Researcher: The target is thioredoxin from Streptomyces: MSLIAFLSPNCAPCRTKLPELVAYATAEPGGPDRMLAVVVGEPEECERFVRELSPVARVVVEPKGGPVCAALRVDAFPATLRVHADRDRTVVIGHVVDLAREASRR

The starting binder is a nanobody: QVQLQESGGGLVQAGGSLRLSCAASAATFTIDIMGWYRQAPGKERAAAAAAAADGSAGAADSVKGRFTISRDNAKNTVYLQMNSLKPEDTAVYYCAALRFGGGIRFYWGQGTQVTVSS

Modeller: All structures and outcomes here are computed predictions, with no measured affinity behind them.

Researcher: Numbering sequentially along each chain, what does I33L in the nanobody's CDR1 do?

Modeller: It is expected to enhance affinity greatly. Binder Ile33 rests against target Leu72, whereas leucine reaches target Val68. Binder Ala50 also gains contact with Val68, and binder Asp61 forms a backbone hydrogen bond with target Lys64. Leucine is equally hydrophobic but branches farther from the backbone, which may let this face sit better against the target's helix. I33L enters the baseline.

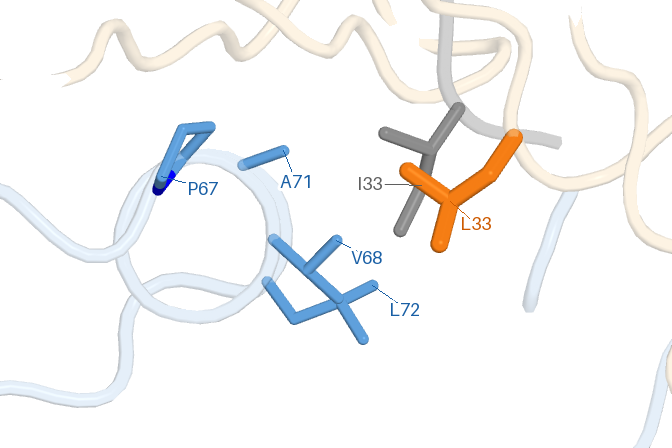
I33L near Pro67, Val68, Ala71 and Leu72, with the old side chain gray, the new one orange and target residues blue. Dashes in these pictures mark polar contacts in a single prediction; only those that persist from model to model count as bonds in the text.

Researcher: What about A59Q in CDR2 with F100M in CDR3?

Modeller: The modelled interaction gets much weaker. Binder position 59 only grazes the target around Gly65 and Pro67 with either residue. Methionine at 100 keeps the phenylalanine's contacts with target Ile4 and Thr90, though a flexible chain may fill that space less well than a ring. The binder also loses its hydrogen bonds to target Ala71 and Lys64. Either mutation could be responsible, and neither is kept.

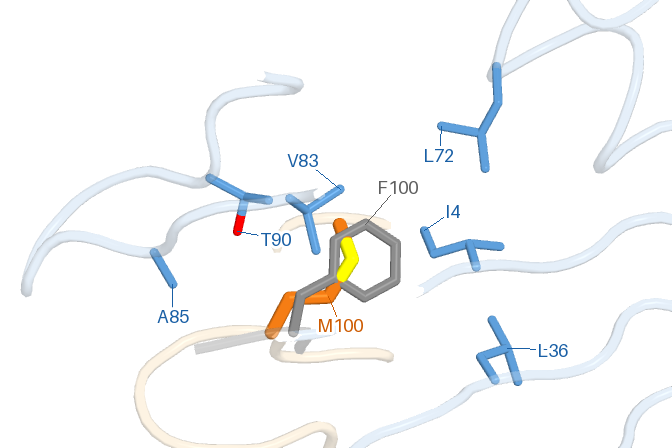
F100M among target Ile4, Leu36, Leu72, Val83 and Thr90.

Researcher: How do S56G and A57G, both in CDR2, fare?

Modeller: They bring a large predicted loss. Binder Ser56 hydrogen-bonds to the backbone of target Ala71 and lies against Arg73, while glycine hardly reaches either. Position 57 makes little contact before or after. Losing the serine's bond probably matters, and adjacent glycines may also loosen the loop.

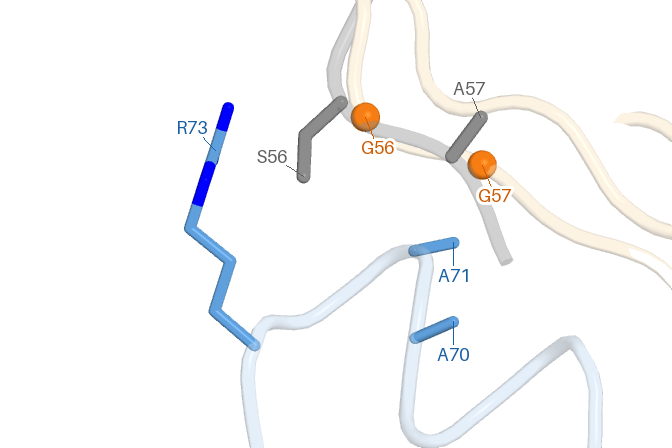
S56G and A57G beside target Ala70, Ala71 and Arg73.

Researcher: And A51W in CDR2 together with I104W in CDR3?

Modeller: That pair is predicted to be severely damaging, and no reliable complex emerges. In the baseline, binder Ala51 just brushes target Ala71. Binder Ile104 sits against target Asp33, Leu36 and Arg58, and its backbone hydrogen-bonds to that of Asp33. Tryptophan may be too bulky at either site, but this design cannot tell us which.

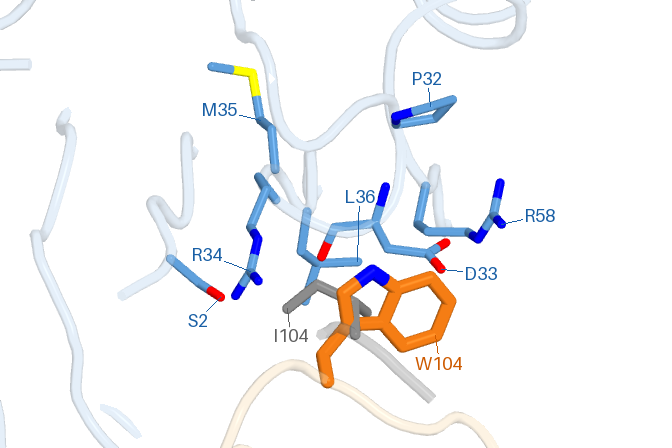
I104W overlaid on the baseline pose, near target Asp33, Met35, Leu36 and Arg58.

Researcher: What happens with D54Q in CDR2 and I104Q?

Modeller: Affinity is expected to fall sharply, again with no trustworthy binding position. Binder Asp54 forms a salt bridge with target Arg73, which neutral glutamine cannot reproduce. Glutamine at 104 would also bring a polar amide up to hydrophobic target Leu36. Both are plausible costs.

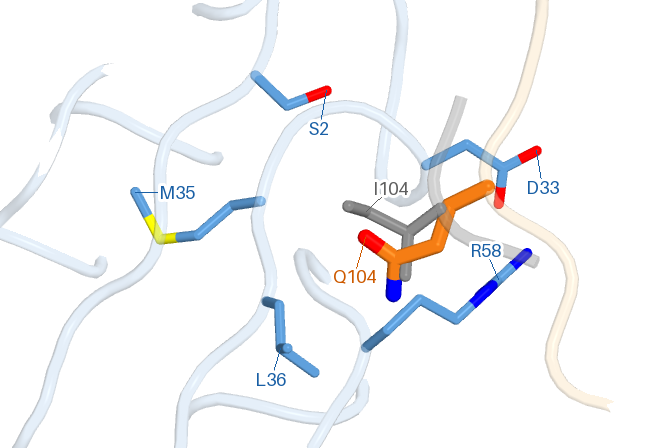
I104Q overlaid on the baseline pose, near target Ser2, Asp33, Leu36 and Arg58.

Researcher: Take D32T in CDR1 with I104V.

Modeller: This design is predicted to destabilize the complex considerably. Binder Thr32 keeps the aspartate's hydrogen bond to target Thr90. Val104 retains the backbone bond to target Asp33 and touches Arg34 and Leu36, but no longer packs against Arg58. Binder Arg105 also ends up near that positively charged Arg58. Reduced packing and charge repulsion could both contribute, though D32T cannot be cleared.

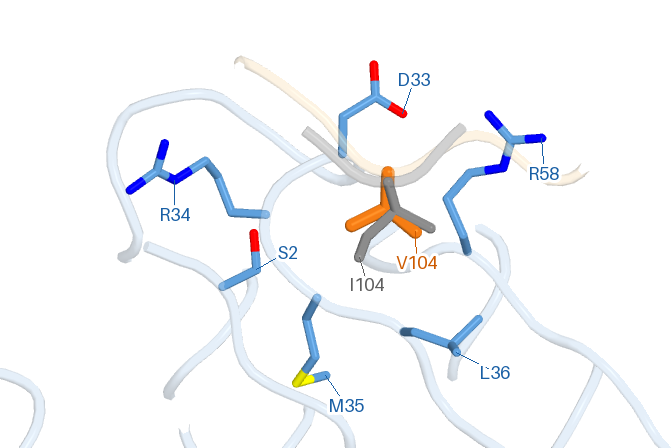
I104V beside target Asp33, Arg34, Leu36 and Arg58.

Researcher: What comes of L98F and F106L, both in CDR3?

Modeller: The modelled interaction gets stronger. Binder Leu98 scarcely meets target Leu36, whereas Phe98 packs against Val60. Position 106 gives up most of its contact with target Leu36, Arg58 and Val60. Meanwhile binder Phe100 gains Leu36, and binder Ile104 gains Ser2 and Met35. Moving the aromatic ring seems to let the whole loop settle better on the target's hydrophobic strands. Both mutations join the baseline, and they share the credit.

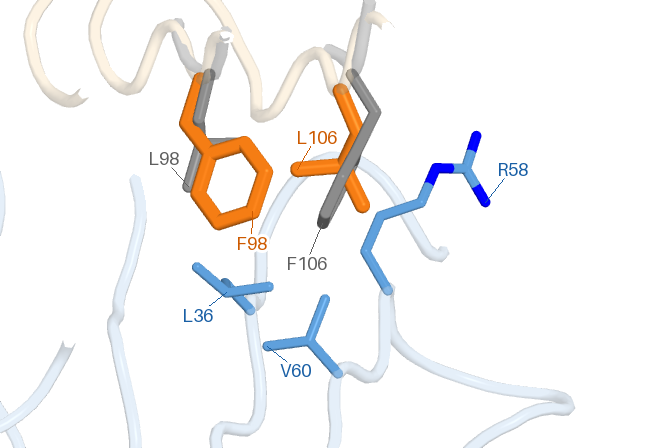
L98F and F106L beside target Leu36, Arg58 and Val60.

Researcher: What does F98W alone do?

Modeller: It is expected to reduce affinity. The tryptophan keeps target Val60 and adds Leu36, but binder Leu33 loses a contact it makes in this baseline with target Leu72, and binder Asp61 parts from target Lys64. The larger ring may nudge the binder out of place, so an extra local contact need not help overall. Phe98 stays.

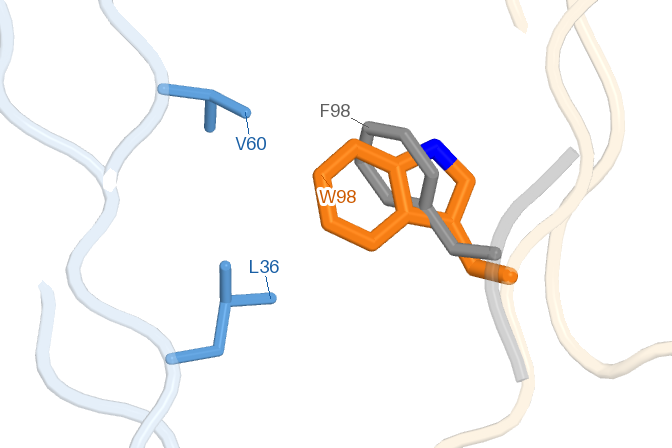
F98W next to target Leu36 and Val60.

Researcher: How about S56G paired with A59P in CDR2?

Modeller: The predicted loss is large. Binder Ser56 now hydrogen-bonds to the backbones of target Ala70 and Ala71, and glycine forfeits that anchoring. Proline at 59 stays as peripheral as alanine, while binder Asp61 switches from target Lys64 to Gly65. The missing hydroxyl is a reasonable suspect, although proline's constraint on the backbone may matter too.

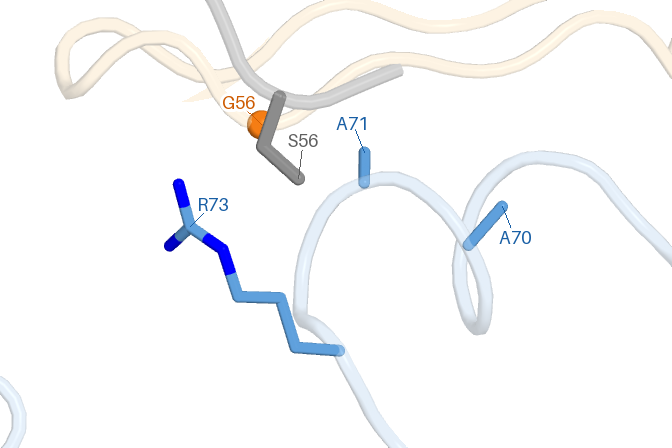
S56G beside target Ala70, Ala71 and Arg73.

Researcher: And S56I with I104N?

Modeller: Together they are predicted to be highly damaging, leaving the binder without a credible placement. Isoleucine at 56 has no hydroxyl to offer the target's backbone. Asparagine at 104 puts a short polar group where isoleucine nestles against target Met35 and Leu36. Each seems chemically mismatched, but their effects cannot be separated.

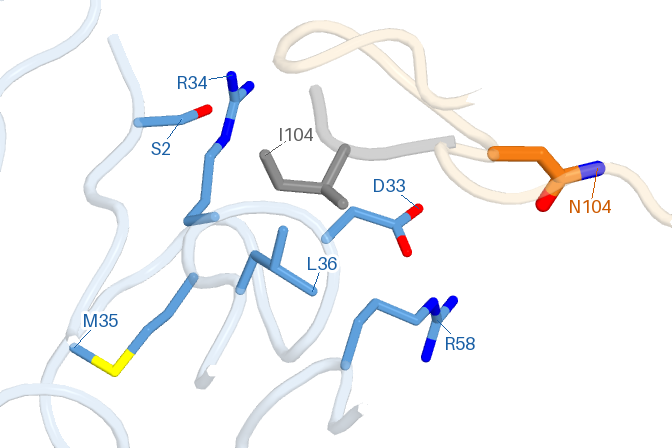
I104N overlaid on the baseline pose, near target Asp33, Met35, Leu36 and Arg58.

Researcher: What does I104A do by itself?

Modeller: It is predicted to destabilize the complex severely, and no dependable arrangement is found. Alanine could still make the backbone bond to target Asp33, but a methyl group cannot span Ser2, Met35, Leu36 and Arg58 as isoleucine does. With no accompanying mutation, this points to the binder's Ile104 side chain as an anchor.

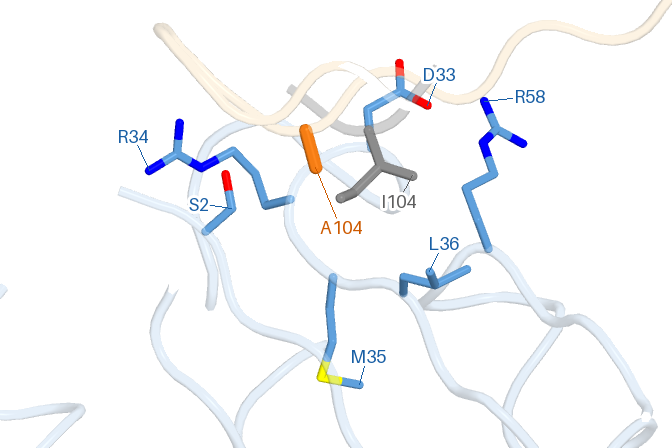
I104A among target Ser2, Asp33, Met35, Leu36 and Arg58.

Researcher: Where do S56A and F100H lead?

Modeller: To a much weaker modelled interaction. Binder Ala56 still touches target Ala71 but loses the serine's hydrogen bonds. Binder Phe100 lies among target Ile4, Leu36, Leu72 and Val83, and histidine keeps only Val83 of these while picking up Thr90. A smaller, polar ring probably suits that oily patch poorly, though the change at 56 may share the blame.

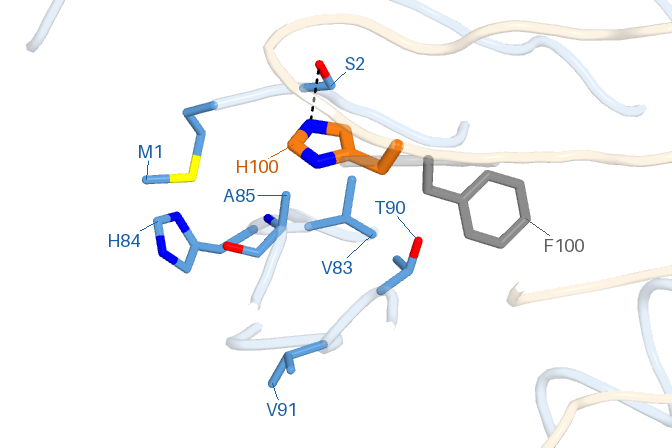
F100H near target Ser2, Val83, Ala85 and Thr90.

Researcher: What about G101W in CDR3?

Modeller: It is predicted to be tolerated, with essentially no change. Binder Gly101 only skims target Val83 and Ala85, while tryptophan lies against Ala85 and Arg89. Binder Leu33, however, loses target Leu72. There appears to be room for bulk here, with gains and losses perhaps cancelling. The baseline keeps glycine.

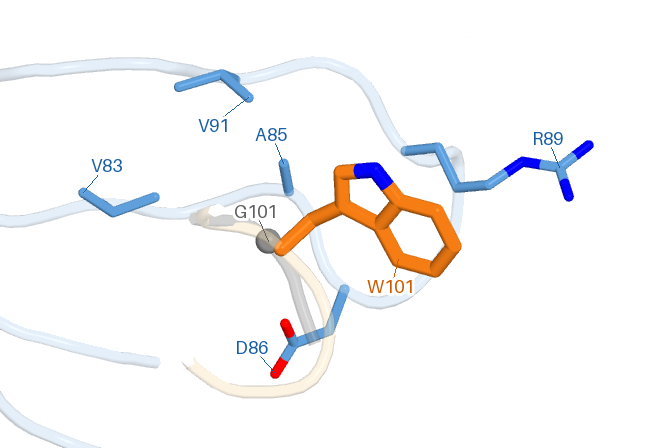
G101W beside target Val83, Ala85 and Arg89.

Researcher: How does I104Y fare?

Modeller: It is expected to reduce affinity substantially. Tyrosine preserves the backbone bond to target Asp33 and the packing on Leu36 and Arg58, and adds a hydrogen bond with Ser2. Yet it loses Met35, and binder Ser56 lets go of the backbones of target Ala70 and Ala71. The site seems to need isoleucine's compact, branched shape, and a long ring may disturb the fit some distance away.

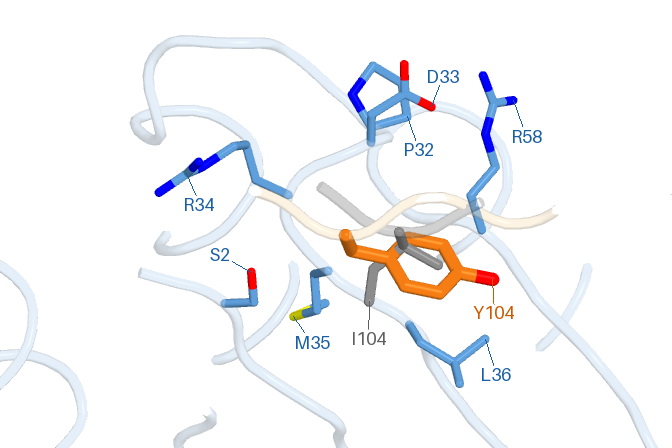
I104Y among target Ser2, Asp33, Met35, Leu36 and Arg58.

Researcher: What do G58V in CDR2 and G103R in CDR3 do?

Modeller: They are predicted to be advantageous. Both binder glycines make little contact. Val58 packs against target Gly66 and Pro67, while Arg103 forms a salt bridge with target Asp33 and a hydrogen bond to the backbone of Gly30, despite lying near the positive Arg34. The binder also shifts: its Leu33 leaves target Val68 and Leu72 for Pro67, and its Thr30 gains a hydrogen bond to target Asp88. The new packing, the charge pairing and the shift could all contribute. Both mutations are carried into the baseline.

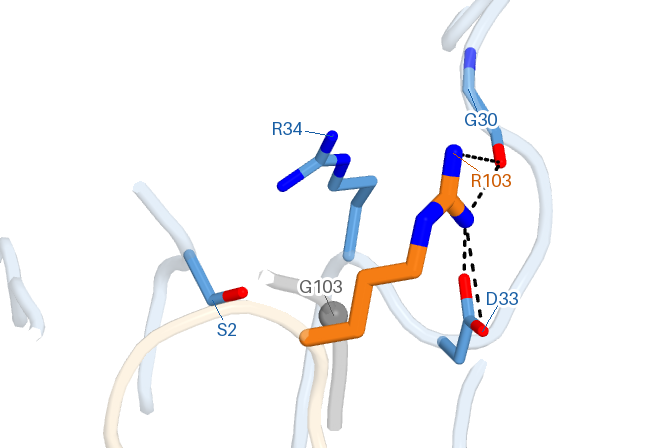
G103R near target Ser2, Gly30, Asp33 and Arg34.

Researcher: What follows from L33T with F100V?

Modeller: A steep predicted loss, with no convincing docked structure. In this baseline, binder Leu33 covers target Pro67, and binder Phe100 meets target Ile4, Leu36 and Val68. Both replacements are smaller, and threonine is polar as well, so they probably leave hydrophobic surface poorly covered. Their separate costs are unknown.

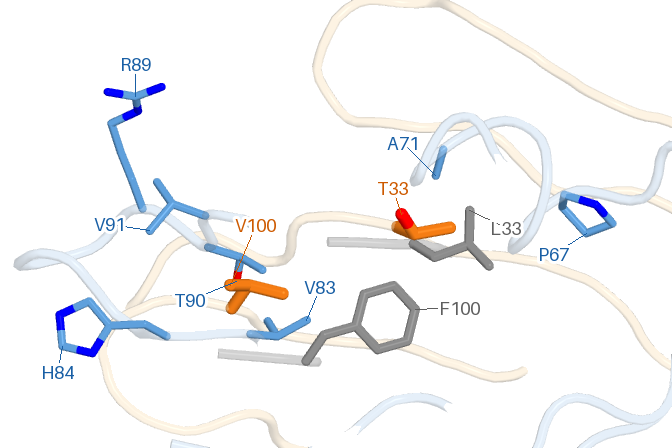
L33T and F100V overlaid on the baseline pose, with target Pro67, Ala71, Val83 and Thr90.

Researcher: And R99P in CDR3?

Modeller: The modelled interaction gets far weaker, and the binder's position becomes uncertain. Binder Arg99 forms a salt bridge with target Asp88 and hydrogen-bonds to that residue's backbone and to Thr90. Proline offers neither charge nor hydrogen-bond donors, and it may also distort the loop. Arg99 stays.

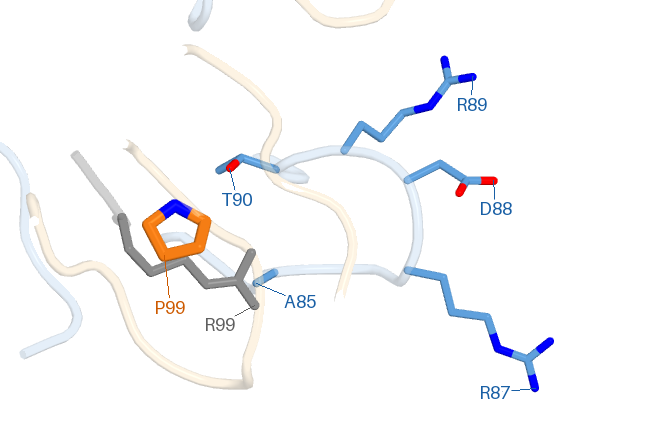
R99P overlaid on the baseline pose, near target Arg87, Asp88, Arg89 and Thr90.

Researcher: Which design comes out best overall?

Modeller: The one carrying I33L, G58V, L98F, G103R and F106L. It is predicted to bind far better than the starting nanobody, with a confidently modelled interface.

Its sequence is: QVQLQESGGGLVQAGGSLRLSCAASAATFTIDLMGWYRQAPGKERAAAAAAAADGSAVAADSVKGRFTISRDNAKNTVYLQMNSLKPEDTAVYYCAAFRFGGRIRLYWGQGTQVTVSS

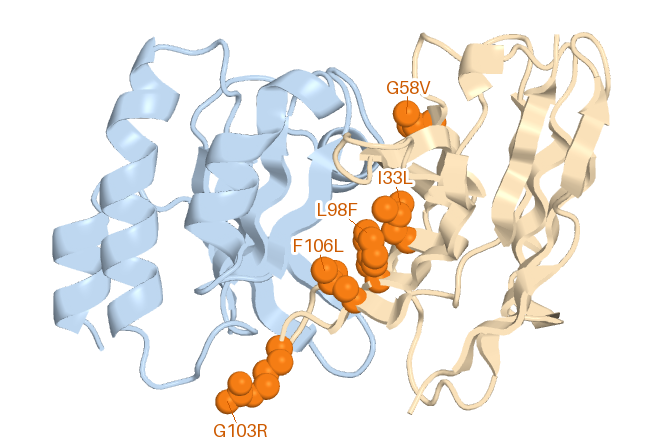
The final complex, with the target pale blue, the binder pale orange and side chains that differ from the start as orange spheres.

Researcher: What does this target want from a binder?

Modeller: The predictions favor well-fitted hydrophobic side chains from CDR3 over the target's strands. Binder Ile104 against target Met35, Leu36 and Arg58 is the clearest case, since both alanine and tyrosine there bring large predicted losses. They also favor Phe98 on target Val60, paired with Leu106, and Phe100 on target Ile4 and Leu36. Around target Pro67, they favor the binder's aliphatic Leu33 and Val58.

At the edges, they favor complementary polar groups: binder Arg99 for target Asp88, Arg103 for target Asp33, and a hydrogen-bonding Ser56 in CDR2. The evidence for positions 56, 58, 100, 103 and 106 comes only from paired mutations, so it is less direct.

They argue against shrinking the hydrophobic anchors or making them polar, against proline at 99, and against adding bulk for its own sake. Tryptophan is neutral at 101 and costly at 98 in these models, even though it gains contacts at both.